A histidine on a surface helix, with a tyrosine beside it and two isoleucines nearby, marked the binding site on this target, a C39 family peptidase from Leuconostoc. The starting design was a helical minibinder of 76 residues. All structures and binding outcomes here were predicted by computer, not measured.

Target sequence: LDSRWANHPFNDYTMGPAGCVPTSIAMVLNGSYGIPVNPDNVRGVMNNISTSSYGATGIDLINTVHYYGRQVEQINTVARTAQLLQQGVPVIFYVNVANGIGHAIATYGYSNGATQVYDPYSRYYFNGWYDLNYLSNTLSRDPADWNAGRPVFAIM

Starting binder: MKLADARVRAEIARAVDELAEEYVRRRAYPELFDQLIALARRVAERLGVAGDPEERRAVKRYILQHASRRLSELLQ

In silico complex, binder last:
Amino acid sequence: LDSRWANHPFNDYTMGPAGCVPTSIAMVLNGSYGIPVNPDNVRGVMNNISTSSYGATGIDLINTVHYYGRQVEQINTVARTAQLLQQGVPVIFYVNVANGIGHAIATYGYSNGATQVYDPYSRYYFNGWYDLNYLSNTLSRDPADWNAGRPVFAIM
Amino acid sequence: MKLADARVRAEIARAVDELAEEYVRRRAYPELFDQLIALARRVAERLGVAGDPEERRAVKRYILQHASRRLSELLQ
Repeated sequence: LDSRWANHPFNDYTMGPAGCVPTSIAMVLNGSYGIPVNPDNVRGVMNNISTSSYGATGIDLINTVHYYGRQVEQINTVARTAQLLQQGVPVIFYVNVANGIGHAIATYGYSNGATQVYDPYSRYYFNGWYDLNYLSNTLSRDPADWNAGRPVFAIM
Repeated sequence: MKLADARVRAEIARAVDELAEEYVRRRAYPELFDQLIALARRVAERLGVAGDPEERRAVKRYILQHASRRLSELLQ
């Protein structure tokens, strides 16, 4: 995570270990919708309106997107995810990486069943295009990430 | 009076719904969340749990969880 804010407070921890969700949201809001925010700005909002002591839950993502005046569709199928990506809608996934460690990623675009993944940890876990069925098989197993339902979020 | 009481939760949900409906009409989303946080503080005080960090978080969690569902409905 970027050293400019890695040690900034986020809930009961700091952005380094816990900041993948606010970073993914900032990437989408700034990159897709031109909202002038960086991860530290989104961290500040989430510190105020988060319901979690570590990282962020599914509900925390939805509320944060609403705070910035955008909408969320929580996606239940790979086919719907593909449809939205084909329309140019960005999608955030909550996934598990090594040994059940939770992570969040932003995705854009669609080609032949795959989407381009932008990893908030600078390509550490993900780099390039990934099959949507593969991503659906890596969804987070953390109940907090599922507290709003399946943790695949189109941001509109 | 306790957060586990369904009547208490229903009253809180009604207050959240009223705020969401008003502020969505105005497209005033940051202001809505300011009001939701203020509501969480007032509810924690009325329930006598303002001095308990875990109980304050539970009140805030209920309010913000309900708000996320209601806003999703209103913005469709």

## Mutant 1: positions 60, 61 and 71

The binder's third helix received arginine in place of Lys60 and glutamate in place of both Arg61 and Leu71. Lys60 had hydrogen-bonded to the backbone of target Asn48 and Ser50 and touched Ile49, while Arg61 met target Thr51 and Leu71 met target His66.

This was a far poorer predicted binder than the starting design. It had no reliable placement on the target, and no single replacement could be blamed.

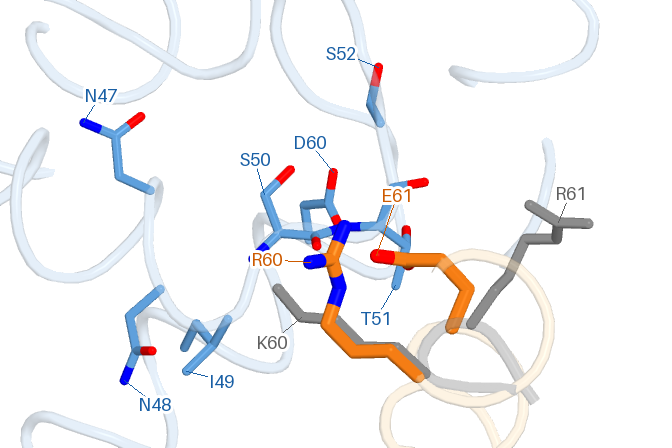
Arginine and glutamate in place of Lys60 and Arg61, overlaid on the earlier pose, with old side chains gray, new ones orange and target residues, including Asn48 to Thr51, blue. Here and below, any dashes link polar atoms that lie close in one sampled model; the discussion ignores those that don't recur across predictions.

## Mutant 2: positions 30, 37 and 61

Next came tryptophan in place of Pro30, histidine in place of Ile37 and asparagine in place of Arg61. On the target, the proline had touched Tyr67, the isoleucine Asn48 and Ile49, and the arginine Thr51.

The mutant was a much poorer predicted binder, with no dependable pose. Tryptophan may have crowded the tyrosine, but its effect was not isolated.

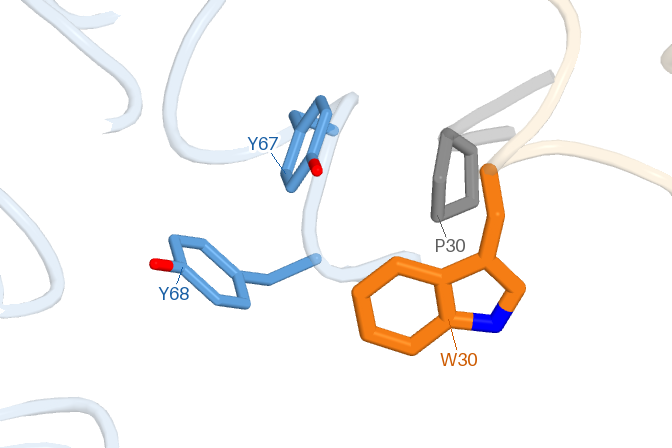
Tryptophan in place of Pro30, overlaid near target Tyr67 and Tyr68.

## Mutant 3: position 33

Aspartate went in place of Phe33, whose ring reached from the second helix to target Ile49, Asn63, His66 and Tyr67.

A far poorer predicted binder resulted, without a convincing complex. A short, charged side chain probably could not cover this largely nonpolar patch, and burying it would mean shedding tightly held water.

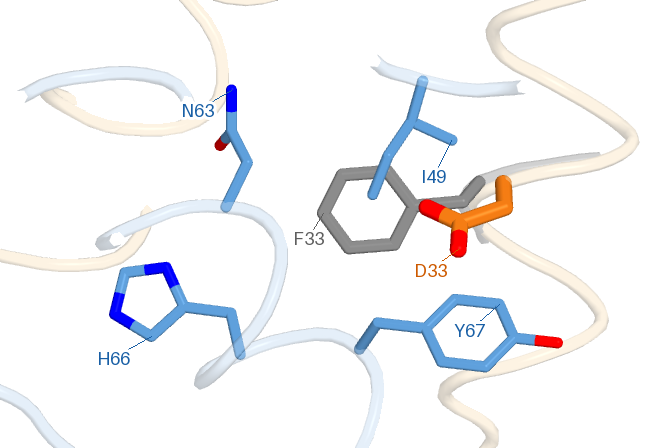
Aspartate in place of Phe33, overlaid near target Ile49, Asn63, His66 and Tyr67.

## Mutant 4: position 71

This mutant carried lysine in place of Leu71, which had rested against target His66.

It was a much poorer predicted binder and could not be placed reliably. Both charged residues tried here had accompanied large losses, suggesting that the histidine's ring favored a nonpolar neighbor, although only lysine was tested alone.

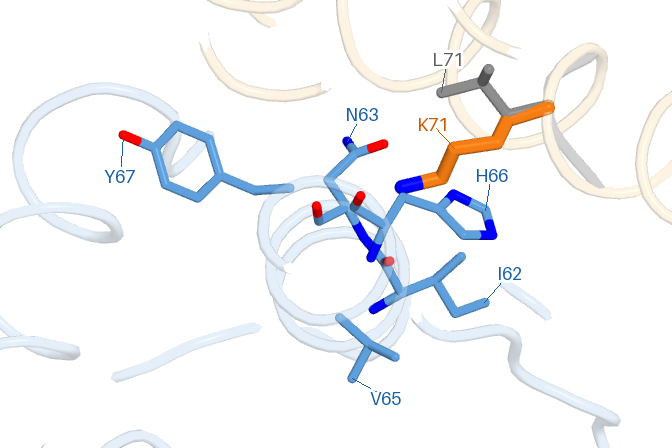
Lysine in place of Leu71, overlaid near target His66.

## Mutant 5: position 60

Asparagine was put in place of Lys60, the hydrogen-bond partner of the target backbone at Asn48 and Ser50.

The result was a far poorer predicted binder with an uncertain pose. Asparagine can donate hydrogen bonds, but it may have lacked the reach or positive charge to engage those backbone oxygens.

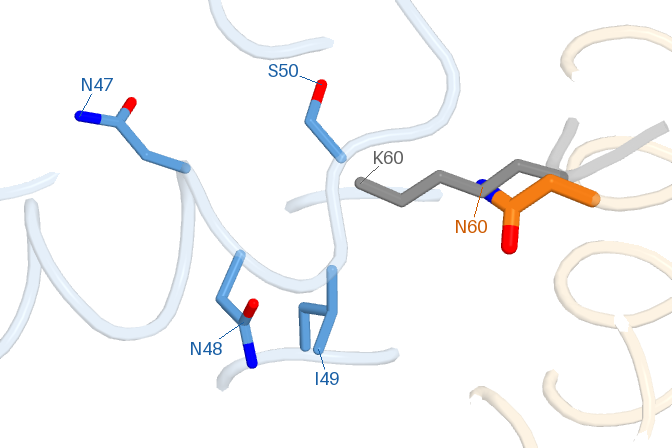
Asparagine in place of Lys60, near target Asn47 to Ser50.

## Mutant 6: position 75

Methionine went in place of Leu75, which touched target His66 and Gln71 from the end of the third helix and hydrogen-bonded to that glutamine through its backbone.

This was a better predicted binder and became the best design so far. Met75 kept those interactions and also reached target Gly69, while binder Ile37 eased away from target Asn48. The longer, flexible side chain probably fitted the target's loop more closely.

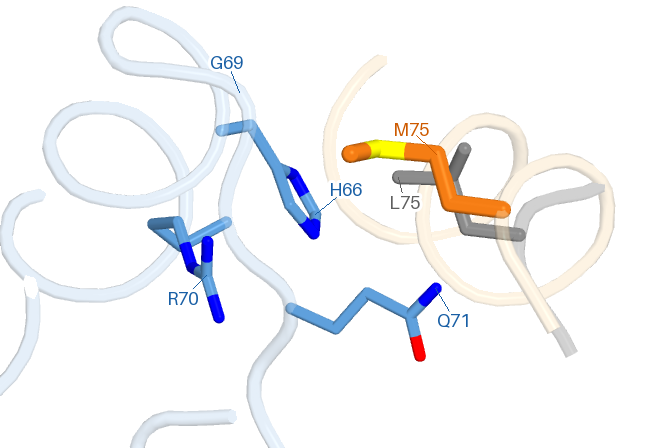
Methionine in place of Leu75, near target His66, Gly69, Arg70 and Gln71.

## Mutant 7: positions 61, 67 and 68

The Met75 design received isoleucine in place of both Arg61 and Ala67, and glycine in place of Ser68. On the target, the arginine had met Thr51, the alanine had grazed Asn63, and the serine had touched Ile59.

It became a far poorer predicted binder, lacking a trustworthy pose, and the replacements were dropped. Glycine may have loosened the helix, or isoleucine may have crowded the space around position 67.

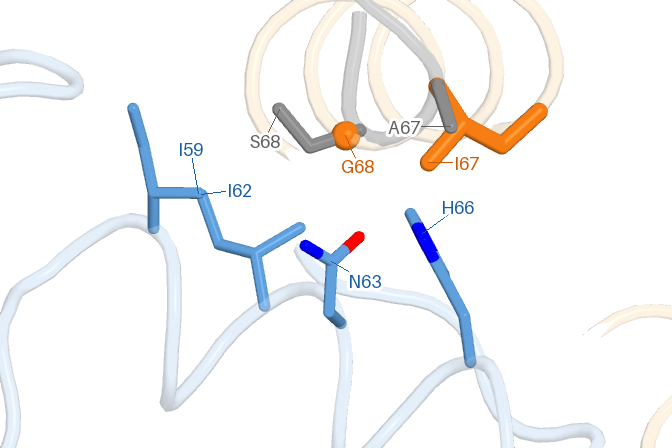
Glycine in place of Ser68 and isoleucine in place of Ala67, overlaid near target Ile59, Ile62, Asn63 and His66.

## Mutant 8: positions 37, 65 and 71

This mutant combined leucine in place of Ile37, glutamate in place of Gln65 and valine in place of Leu71. Ile37 had only brushed target Asn48 and Ile49, while Gln65 lay against target Ile59 and Leu71 against target His66.

The combination was a better predicted binder, and all three replacements joined Met75 in the best design so far. Their own contacts were unchanged, but binder Ser72 gained a hydrogen bond to target His66, and Met75 reached target Arg70. Valine, smaller yet still nonpolar, may have let the helix settle closer, though it was not tested alone.

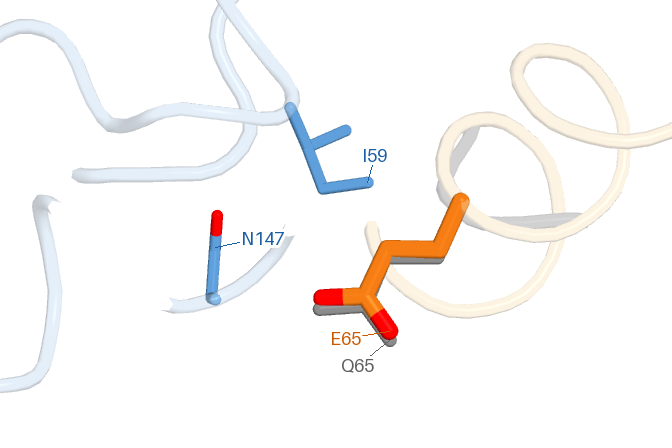
Glutamate in place of Gln65, near target Ile59 and Asn147.

## Mutant 9: position 60

Arginine was tried by itself in place of Lys60, which lay against target Ile49 and bonded to the backbone on either side.

Although the charge was preserved, this was a far poorer predicted binder with no reliable pose. Taken with the asparagine result, it suggested that the site needed lysine's particular reach and compact charged tip.

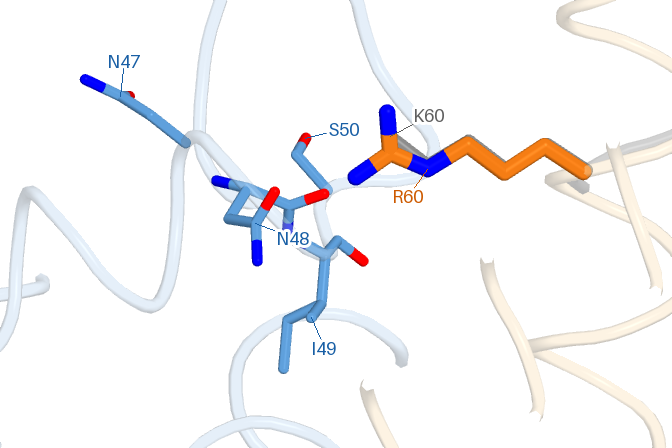
Arginine in place of Lys60, overlaid near target Asn47 to Ser50.

## Mutant 10: position 65

Aspartate in place of Glu65 shortened a side chain that touched target Ile59.

Predicted binding was about the same, and glutamate stayed. Asp65 still reached the isoleucine, although binder Ser68 lost its contact there. Length seemed to matter little at position 65.

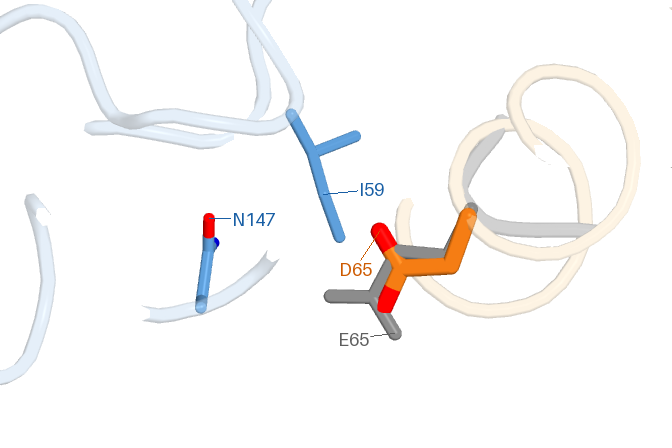
Aspartate in place of Glu65, near target Ile59 and Asn147.

## Mutant 11: position 29

On the second helix, isoleucine went in place of Tyr29, which had leaned on target Tyr67 and Gly69.

The mutant was a poorer predicted binder than the best design so far. Ile29 only skimmed target His66 and Tyr67, so a shorter, branched side chain apparently could not replace the broad aromatic ring.

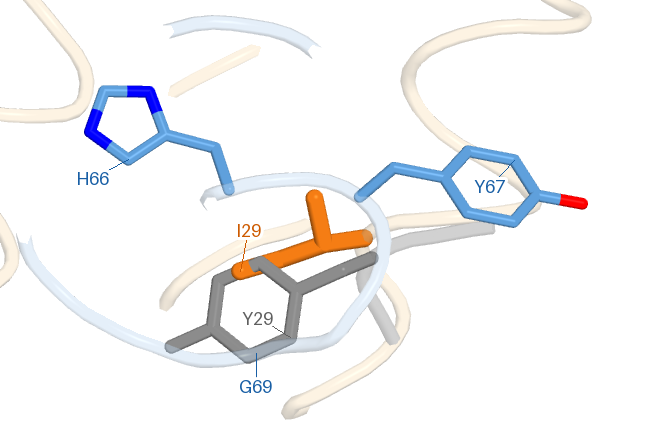
Isoleucine in place of Tyr29, near target His66, Tyr67 and Gly69.

## Mutant 12: positions 37, 68 and 72

The replacements were phenylalanine in place of Leu37, asparagine in place of Ser68 and threonine in place of Ser72. The leucine had grazed target Asn48 and Ile49, Ser68 had touched target Ile59, and Ser72 had hydrogen-bonded to target His66.

Together they made a poorer predicted binder. Phe37 pressed against target Asn48 and Ile49, Asn68 added contact with target Ile62 and a hydrogen bond to Asn63, and binder Arg61 bonded to target Thr51. However, Thr72 lacked the histidine bond, and binder Lys60 lost both its contact with target Ile49 and its bond to Ser50. Those losses plausibly outweighed the gains.

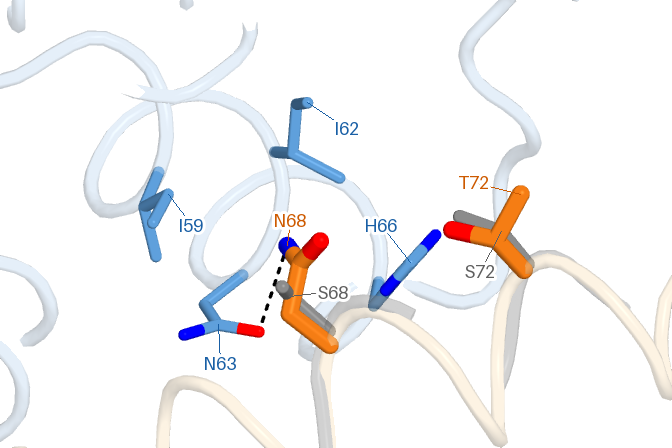
Asparagine in place of Ser68 and threonine in place of Ser72, near target Ile59, Ile62, Asn63 and His66.

## Mutant 13: position 65

Glutamine in place of Glu65 restored the starting residue at the contact with target Ile59.

This was a comparable predicted binder and was not carried forward. The contact persisted without the charge, suggesting that the gain in mutant 8 owed more to Leu37, Val71 or both.

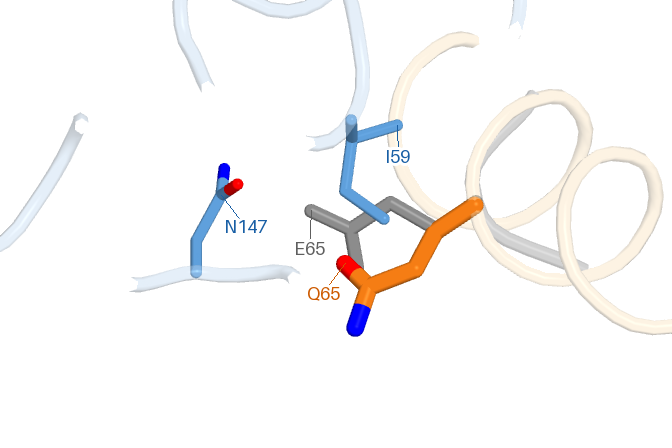
Glutamine in place of Glu65, near target Ile59 and Asn147.

## Mutant 14: position 64

Arginine went in place of Leu64, which sat against target Ile49 and Thr51 and hydrogen-bonded through its backbone to target Asn63.

A much poorer predicted binder emerged, with no credible placement. A long, charged side chain was probably hard to accommodate where leucine had made a compact, nonpolar contact.

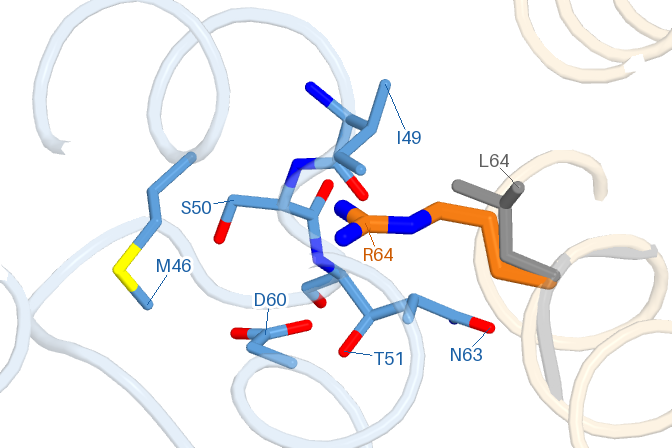
Arginine in place of Leu64, overlaid near target Ile49, Thr51, Asp60 and Asn63.

## Mutant 15: positions 33, 65 and 76

This mutant had tyrosine in place of Phe33, methionine in place of Glu65 and lysine in place of Gln76. On the target, the phenylalanine had covered Ile49, Asn63, His66 and Tyr67, the glutamate had met Ile59, and the terminal glutamine had brushed Gln71.

Predicted binding hardly changed, and none was kept. Tyr33 preserved the ring's contacts and hydrogen-bonded to the side chain and backbone of target Asn63. The other two positions kept their partners, and binder Ser68 reached target Ile62. The new bonds may only have repaid the cost of burying a hydroxyl.

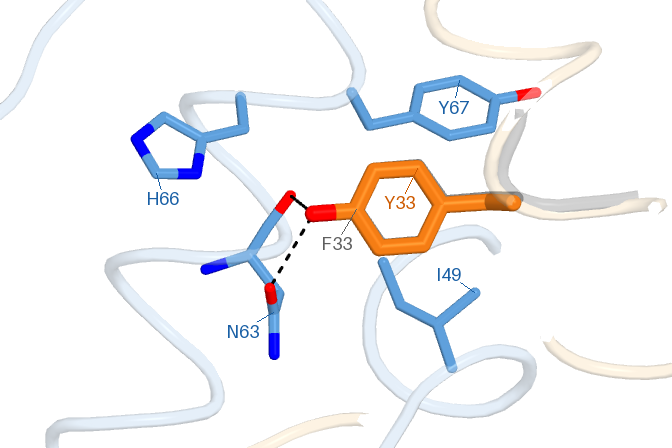
Tyrosine in place of Phe33, near target Ile49, Asn63, His66 and Tyr67.

## Mutant 16: positions 29, 37 and 60

Glutamate in place of Tyr29 accompanied phenylalanine in place of Leu37 and leucine in place of Lys60. On the target, the tyrosine had touched Tyr67 and Gly69, the original leucine had skimmed Asn48 and Ile49, and the lysine had bonded to the backbone of Asn48 and Ser50.

This was a far poorer predicted binder, with no dependable pose. Losing the ring and the lysine's hydrogen bonds probably both hurt, as earlier single replacements suggested.

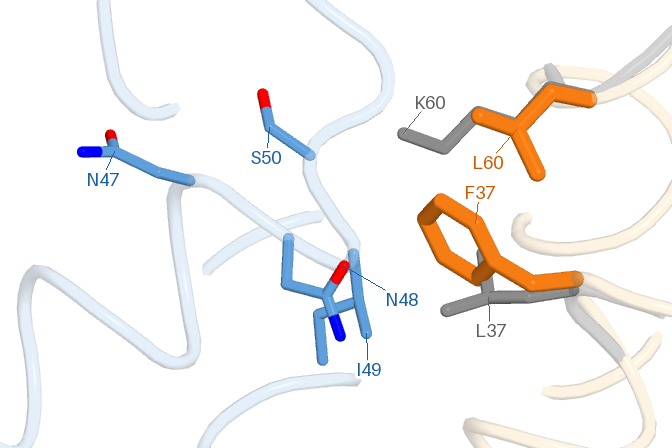
Leucine in place of Lys60 and phenylalanine in place of Leu37, overlaid near target Asn47 to Ser50.

## The design and its interface

Mutant 8 was the best overall and a far better predicted binder than the start. It carried Leu37, Glu65, Val71 and Met75.

Final binder: MKLADARVRAEIARAVDELAEEYVRRRAYPELFDQLLALARRVAERLGVAGDPEERRAVKRYILEHASRRVSELMQ

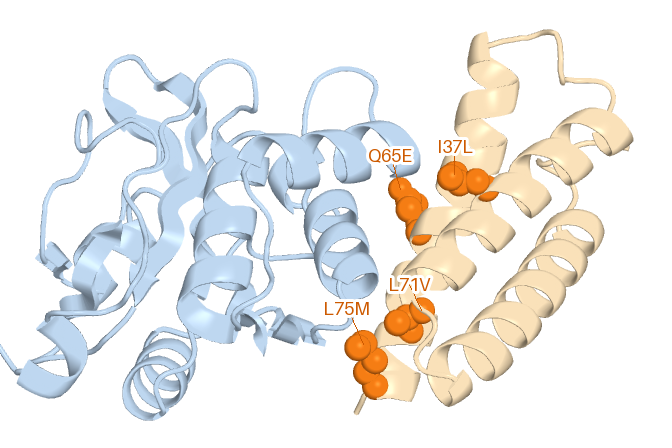
The final complex, with the target pale blue, the binder pale orange and side chains that differ from the start as orange spheres.

The predictions favored aromatic rings at binder positions 29 and 33 beside target Tyr67, lysine at 60 for the target backbone at Asn48 and Ser50, and leucine at 64 against target Ile49 and Thr51. Around target His66, they favored a nonpolar residue at binder position 71 and methionine at 75, with Ser72 supplying a hydrogen bond. Binder position 65 tolerated varied side chains.

They disfavored aspartate at binder position 33, positive charge at 64 or 71, loss of the ring at 29, and every tested replacement of Lys60, even arginine. Extra contacts brought no predicted benefit when the hydrogen bonds of Lys60 and Ser72 were disturbed along the way.